Scientist: How can a nanobody grip a site where exposed strands and nonpolar side chains lie among charges of both signs? The target is a TIGR02450 family Trp-rich protein from Gammaproteobacteria.

Target sequence: MNNISPKKLLNSKWTAVAPVNKEKHFMVTEIEFDEEGVVILCSIEAVISKRSAPIDWHDLQDDTRWVHGWK

Starting nanobody: QWQLVESGGGLVQAGGSLRLSCTASGFTLFDFNMGWYRQTAGNEREWVAFILKRGNTLYADSVKGRFTISRDNAKNTVYLQMNSLKPEDTAVYYCATDDLGTVFTYSWGQGTPVTVSS

A model of the two together, with the target as the first chain:
């Protein structure tokens, strides 16, 4: 399990364990919190294609799908 | 095989409304993050609205307060209600899923064009 806190998500770098469509490296480019400090938006962007989408940030904790950093 | 079919696009005056539909076949929408992208000529597709599998909804800043995403799991369909449309909303709208075991693997359909006249 990857150890990542919500306050460190912005600009964090990620590698997909099983990349598809040649999209291997990603970066978190947007994060928003509500008044209670809960994440309400987390977007990541594929480095090569510049395609971005919102995700559930808890998915980044899954080390069968993600490695922290660009490896 | 997985398929997504978009419908509901058309020509509408500024200030008007449209409701887009996206029906999935070959898989169950409820198991995936689902959303809408749009693409204008000469530009890359940009995400517009998403409904995550946990049920929370997310909107790009350009559409917050005007667009509402929803789903009907019984009909295996996702909707985009677009209100207060602007000429800047003119684009081809694509439904997409986060599928196949990675967060950024997605499938999409042929798109449904929306034109907003001033």
């Amino acid at each position: 399990m990857n150890n990542i806190s919500p306050k460190k998500l912005l600009n964090s770098k990620w590698t997909a364990v099983a990349p598809v469509n040649k999209e291997k490296h990603f970066m978190v480019t947007e994060i928003e919190f509500d008044e209670e400090g809960v994440v309400i938006l987390c977007s990541i962007e594929a480095v090569i294609s510049k395609r971005s989408a919102p995700i559930d940030w808890h998915d980044l904790q899954d080390d069968t799908r993600w490695v922290h950093g660009w490896k | 095989q997985w398929q997504l079919v978009e419908s509901g696009g058309g020509l509408v005056q500024a200030g008007g409304s449209l409701r887009l539909s996206c029906t999935a076949s070959g898989f169950t929408l409820f198991d995936f993050n689902m959303g809408w992208y749009r693409q204008t000529a000469g530009n890359e597709r940009e995400w517009v609205a998403f409904i995550l599998k946990r049920g929370n909804t997310l909107y790009a800043d350009s559409v917050k307060g005007r667009f509402t995403i929803s789903r009907d799991n019984a009909k295996n369909t996702v909707y985009l209600q677009m209100n207060s449309l602007k000429p800047e909303d003119t684009a081809v709208y694509y439904c997409a899923t986060d599928d196949l075991g990675t967060v950024f693997t997605y499938s999409w359909g042929q798109g449904t064009p929306v034109t907003v006249s001033s």

Colleague: It has to cover the nonpolar surface while giving buried polar groups partners. The structures and binding effects here, however plausible, are computed rather than measured. Numbering runs sequentially along each chain, following no antibody scheme, and residues are the binder's unless assigned to the target.

Scientist: Does F104→L/Y106→K in CDR3 make the binder less effective?

Colleague: No, it is predicted to be about equally effective. Position 106 stops packing against target R51, while L104, like the phenylalanine, only grazes the target. The starting design remains the incumbent.

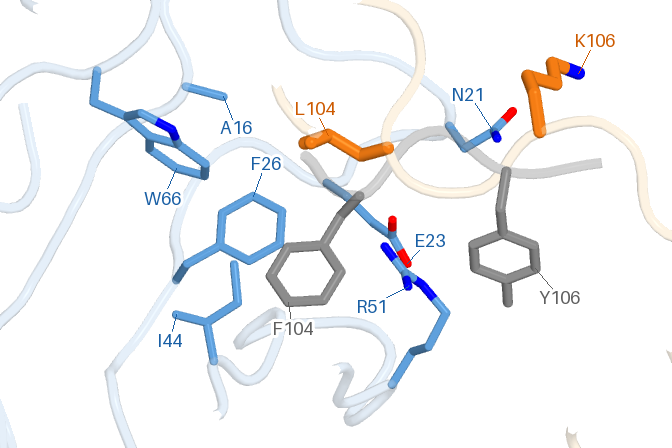
F104→L/Y106→K near target F26 and R51, with old side chains gray, new ones orange and target residues blue. Each close-up shows one of several predicted models, with close polar atoms joined by dashes; only those that persist from model to model count as bonds in the text.

Scientist: Any binding benefit from L52→F/F104→L?

Colleague: Yes, a predicted benefit, and both edits carry forward. In CDR2, F52 adds target I55 to leucine's contact with target D56, and L104 now rests against target R51. Either could help, although framework Y37 loses a hydrogen bond.

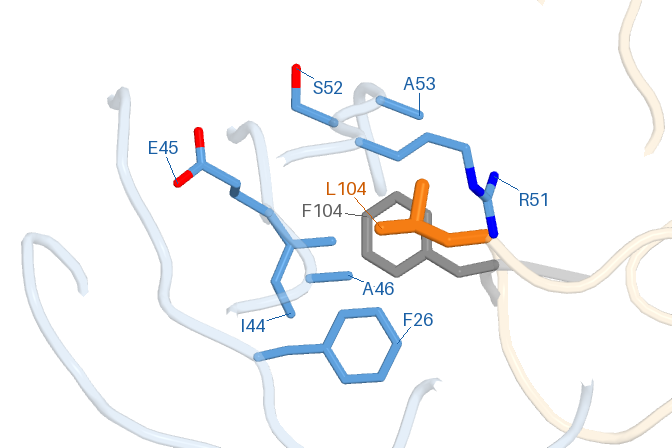
F104→L beside target F26, R51 and A53.

Scientist: Does the F52→Y/T105→I candidate lose or gain affinity relative to the incumbent?

Colleague: It loses a great deal of predicted affinity, and no reliable pose emerges. F52 lies against target I55 and D56, where an added hydroxyl may fit poorly. T105 has no lasting contact, but its replacement could also matter.

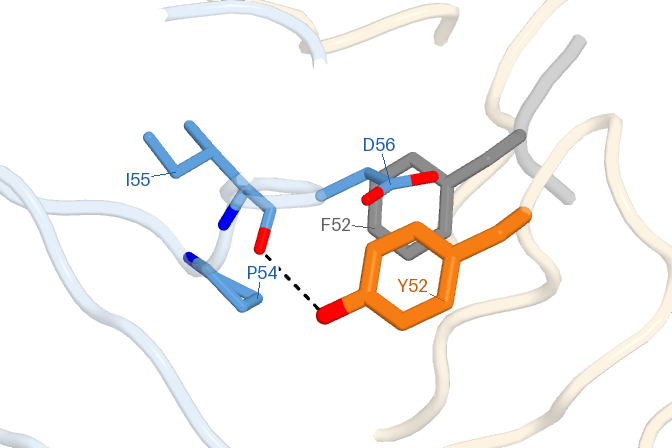
F52→Y beside target P54, I55 and D56.

Scientist: Can K53→R/L58→S in CDR2 out-bind the incumbent?

Colleague: Yes, it is predicted to, and it takes over. Position 58 trades packing on target L41 and P54 for a hydrogen bond to the backbone of target I40, plausibly suiting a small polar residue. R53 keeps lysine's salt bridge to target D59.

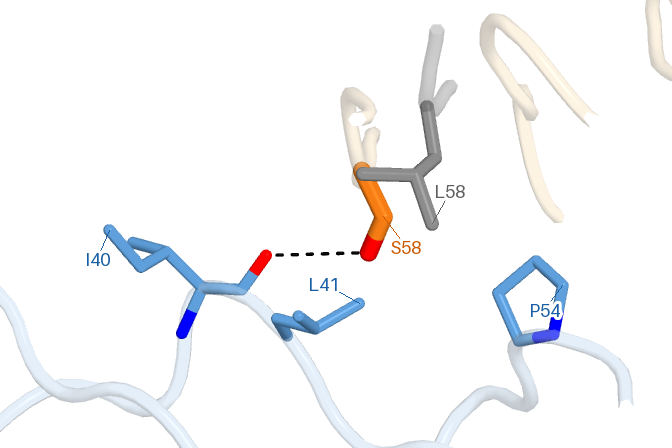
L58→S beside target I40, L41 and P54.

Scientist: Does F50→M/F52→W render the binder less effective?

Colleague: Yes, far less effective in the prediction, with no dependable pose. Both CDR2 phenylalanines press on target P54, so removing one ring while enlarging the other may spoil their joint fit.

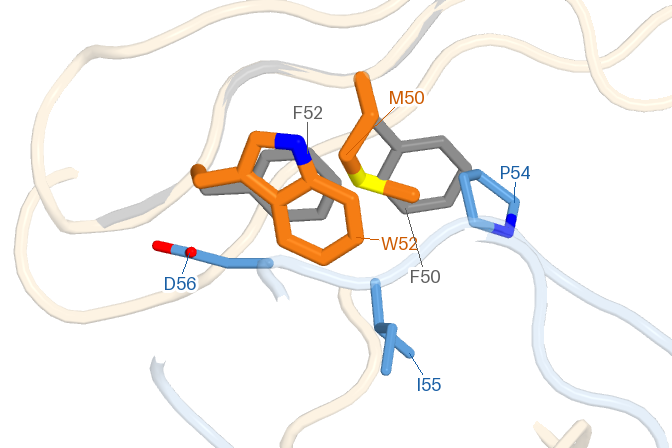
F50→M/F52→W laid onto the incumbent's pose beside target P54, I55 and D56.

Scientist: Any benefit from N33→D/D98→R?

Colleague: Yes, a large predicted benefit, making this the incumbent. Where D98 has no steady partner, R98 hydrogen-bonds to the backbone of target P54. The pose shifts, and further along CDR3 the L100 backbone bonds to target R65. D33 in CDR1 sits near the like charge of target D59, so arginine seems the likelier contributor, though the pair cannot establish that.

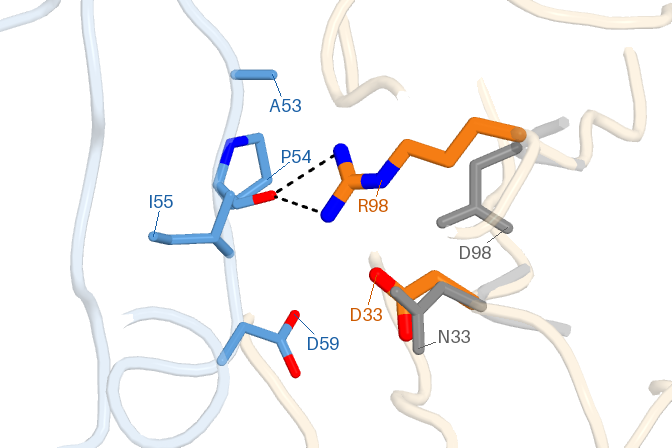
N33→D/D98→R near target P54 and D59.

Scientist: Does S58→N/G101→N lose or gain affinity?

Colleague: It loses predicted affinity. N58 keeps the bond to target I40 and adds contacts with target L41 and C42, while position 101 stays peripheral. The contacts don't explain the loss.

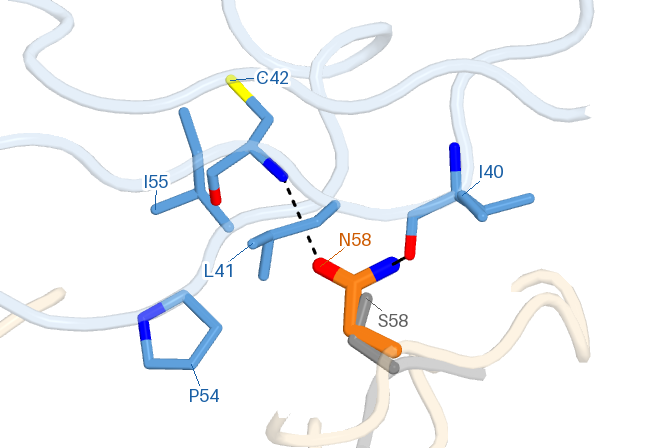
S58→N beside target I40, L41 and C42.

Scientist: Can R98→S/Y106→L out-bind the incumbent?

Colleague: No, it is predicted to fall short. Serine, presumably too short, loses the bond to the backbone of target P54, and L100's bond to target R65 goes too. L106 gives up tyrosine's faint contact with target A53.

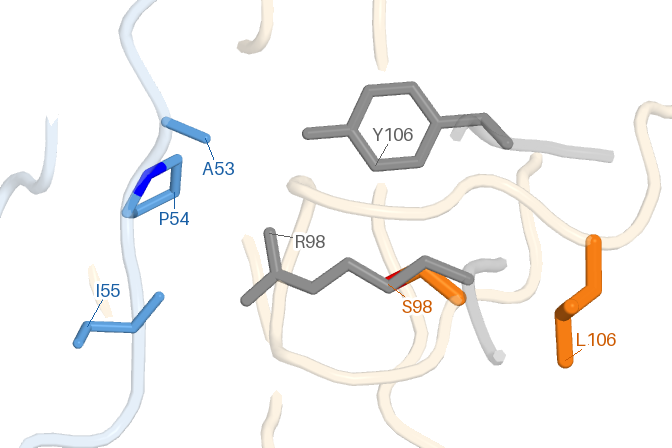
R98→S/Y106→L near target A53, P54 and I55.

Scientist: Does R53→D/L100→E make the binder less effective?

Colleague: Yes, modelled binding weakens. Position 53 exchanges a salt bridge with target D59 for likely repulsion from target D56, and position 100 loses its backbone bond to target R65.

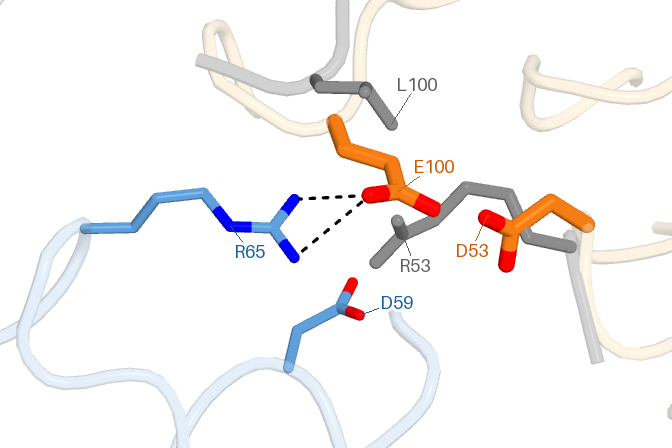
R53→D/L100→E near target D59 and R65.

Scientist: Any benefit from D33→S/R54→Q/R98→Q?

Colleague: None. It's a large predicted liability, leaving the pose uncertain. The incumbent's R54 pairs with target D56 and bonds to target H58, while R98 reaches target P54. Glutamine lacks their charge and reach, which may outweigh any relief from removing D33's charge.

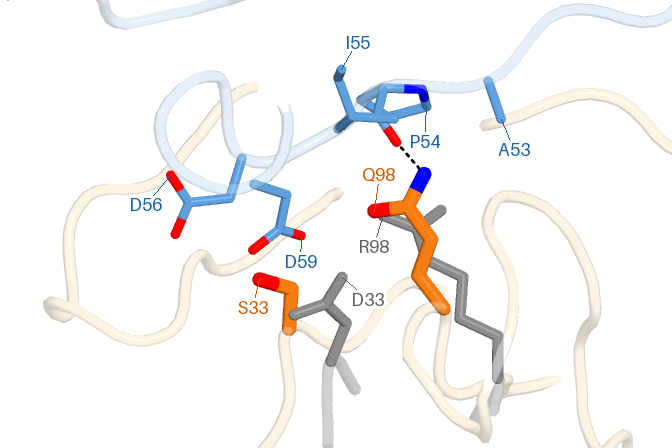
D33→S/R98→Q near target P54, D56 and D59.

Scientist: Does R53→K/R98→I lose or gain affinity?

Colleague: Predicted affinity drops sharply. Isoleucine's side chain cannot hydrogen-bond to target P54, and in the shifted pose K53 misses target D59. Lysine makes that salt bridge in an earlier incumbent, so suspicion leans toward I98.

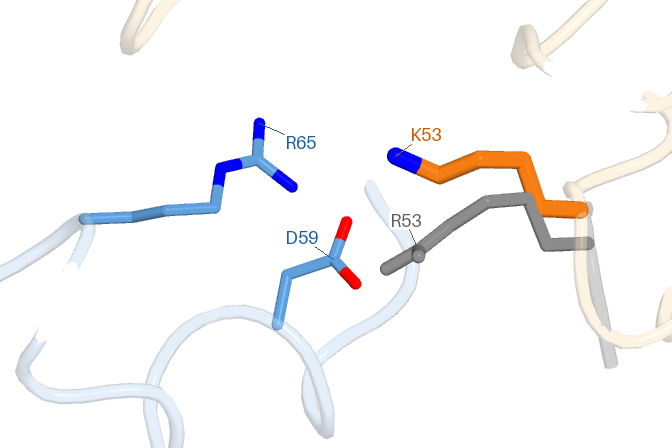
R53→K near target D59 and R65.

Scientist: Can R54→K/Y106→E out-bind the incumbent?

Colleague: No, it is expected to fall far short, despite a new salt bridge from E106 to target R51. K54 keeps the charge but only brushes target D56 and H58, suggesting that arginine's flat, hydrogen-bonding head matters there.

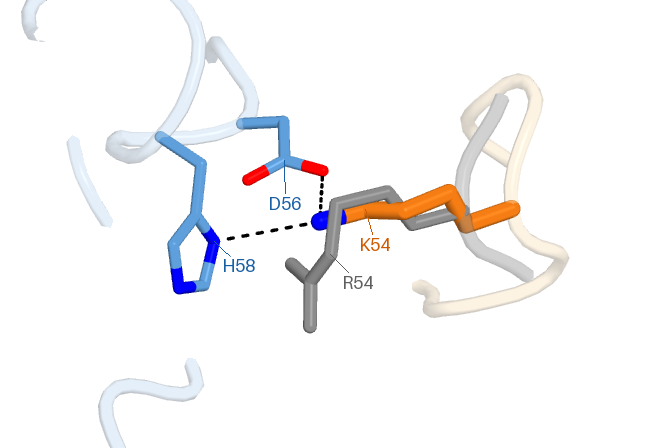
R54→K beside target D56 and H58.

Scientist: Does F30→S/G101→N/T102→R weaken binding?

Colleague: No, predicted binding is about level, and the incumbent stays. Position 30 in CDR1 has no steady contact either way, 101 still skims target A18 and R65, and R102 rests on target V20 as threonine does.

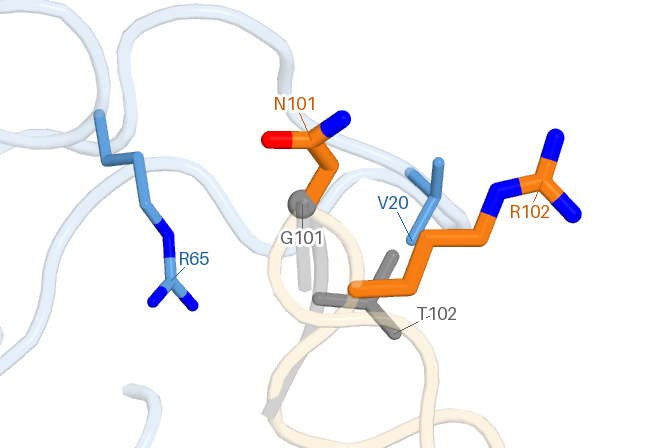
G101→N/T102→R near target V20 and R65.

Scientist: Any benefit from F52→W/N56→G/L104→H?

Colleague: None. The predicted penalty is large. W52 keeps the same partners, and G56 sheds only a marginal contact. H104 hydrogen-bonds to target R51 and meets target V20, but abandons leucine's packing on target F26 and R51 through A53, a plausible cost. Tryptophan's bulk may also contribute.

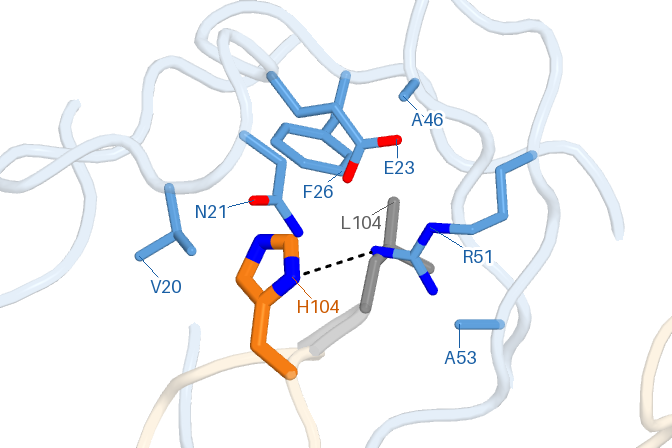
L104→H among target V20, F26, R51 and A53.

Scientist: Does G101→N/T105→D/Y106→F lose or gain affinity?

Colleague: It gains predicted affinity, and all three edits are kept. F106 settles against target A53, which tyrosine only grazes, perhaps because it has no hydroxyl to accommodate. Positions 101 and 105 still touch lightly, but no edit is isolated.

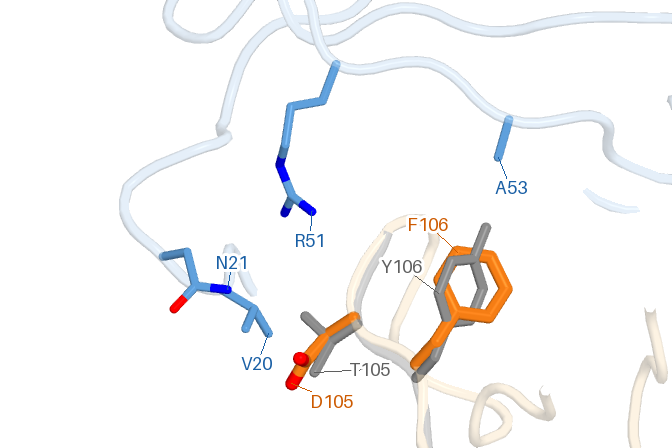
T105→D/Y106→F near target V20, N21 and A53.

Scientist: Can R54→L/S58→R out-bind the incumbent?

Colleague: No, it falls far short in the prediction and has no convincing pose. Leucine cannot reproduce R54's polar bonds to target D56 and H58, and arginine may crowd serine's place beside target I40.

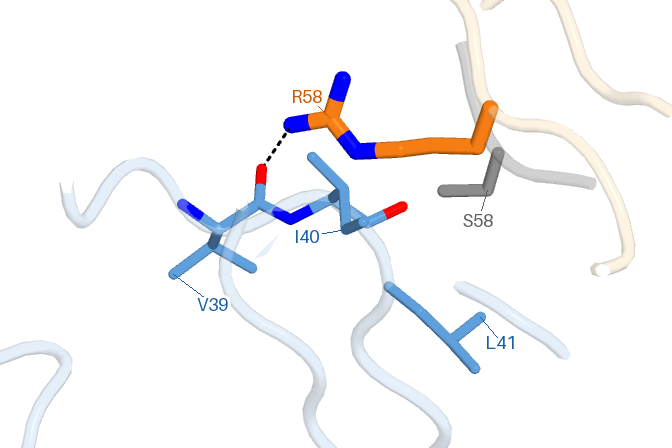
S58→R beside target V39, I40 and L41.

Scientist: Does N56→R/L104→F make the binder less effective?

Colleague: Yes, it is modelled as less effective. R56 makes only glancing contacts. F104 spreads onto target E23 and A46 but loses the backbone hydrogen bond to target R51, and F106 stops packing on target A53. The larger ring may displace the loop.

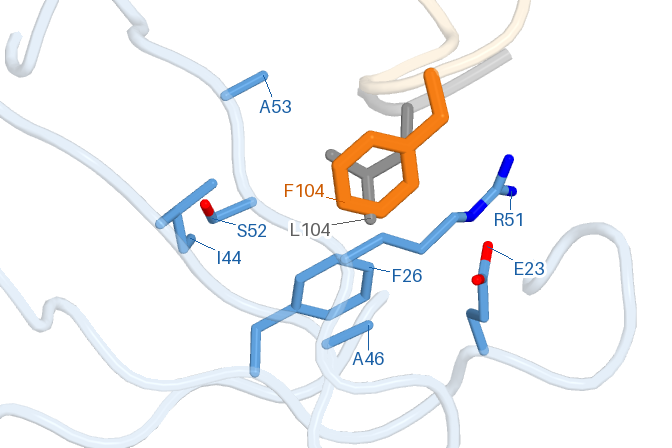
L104→F among target E23, F26, A46 and R51.

Scientist: Which candidate is best overall?

Colleague: The one carrying N33→D/L52→F/K53→R/L58→S/D98→R/G101→N/F104→L/T105→D/Y106→F. It is predicted to bind far better than the start, with a confidently modelled interface.

Final nanobody: QWQLVESGGGLVQAGGSLRLSCTASGFTLFDFDMGWYRQTAGNEREWVAFIFRRGNTSYADSVKGRFTISRDNAKNTVYLQMNSLKPEDTAVYYCATRDLNTVLDFSWGQGTPVTVSS

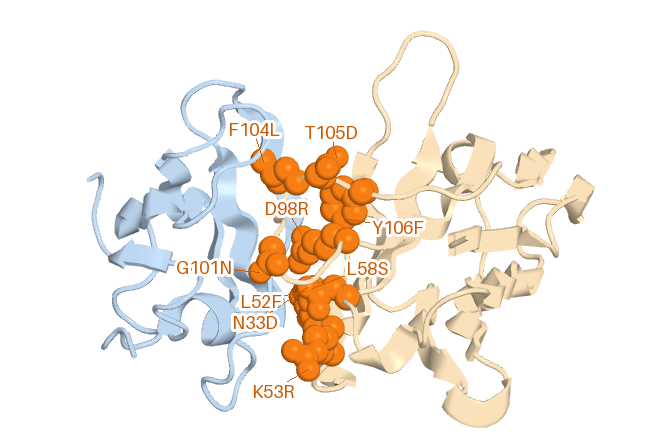
The final complex, with the target pale blue, the binder pale orange and side chains that differ from the start as orange spheres.

Scientist: What does this target want from a binder?

Colleague: The predictions favor nonpolar cover along target R51 through I55. Framework W47 joins F50 and F52 around target P54, L104 lies against target F26 and R51 through A53, and F106 meets target A53. Nearby, V103 covers target F26 and W66.

They also favor well-placed polar groups: arginine at 54 for target D56 and H58, arginine at 98 for the backbone of target P54, and serine at 58 for that of target I40. The binder's own backbone at 100 and 104 bonds to target R65 and R51. Arginine at 53 is retained, though its salt bridge is not among the final contacts.

Since the edits come in groups, the cautions are inferences. The predictions discourage replacing R54 or R98, placing an acid at 53, enlarging F52 or S58, and putting a ring at 104. An extra contact or a conserved charge alone does not ensure better predicted binding.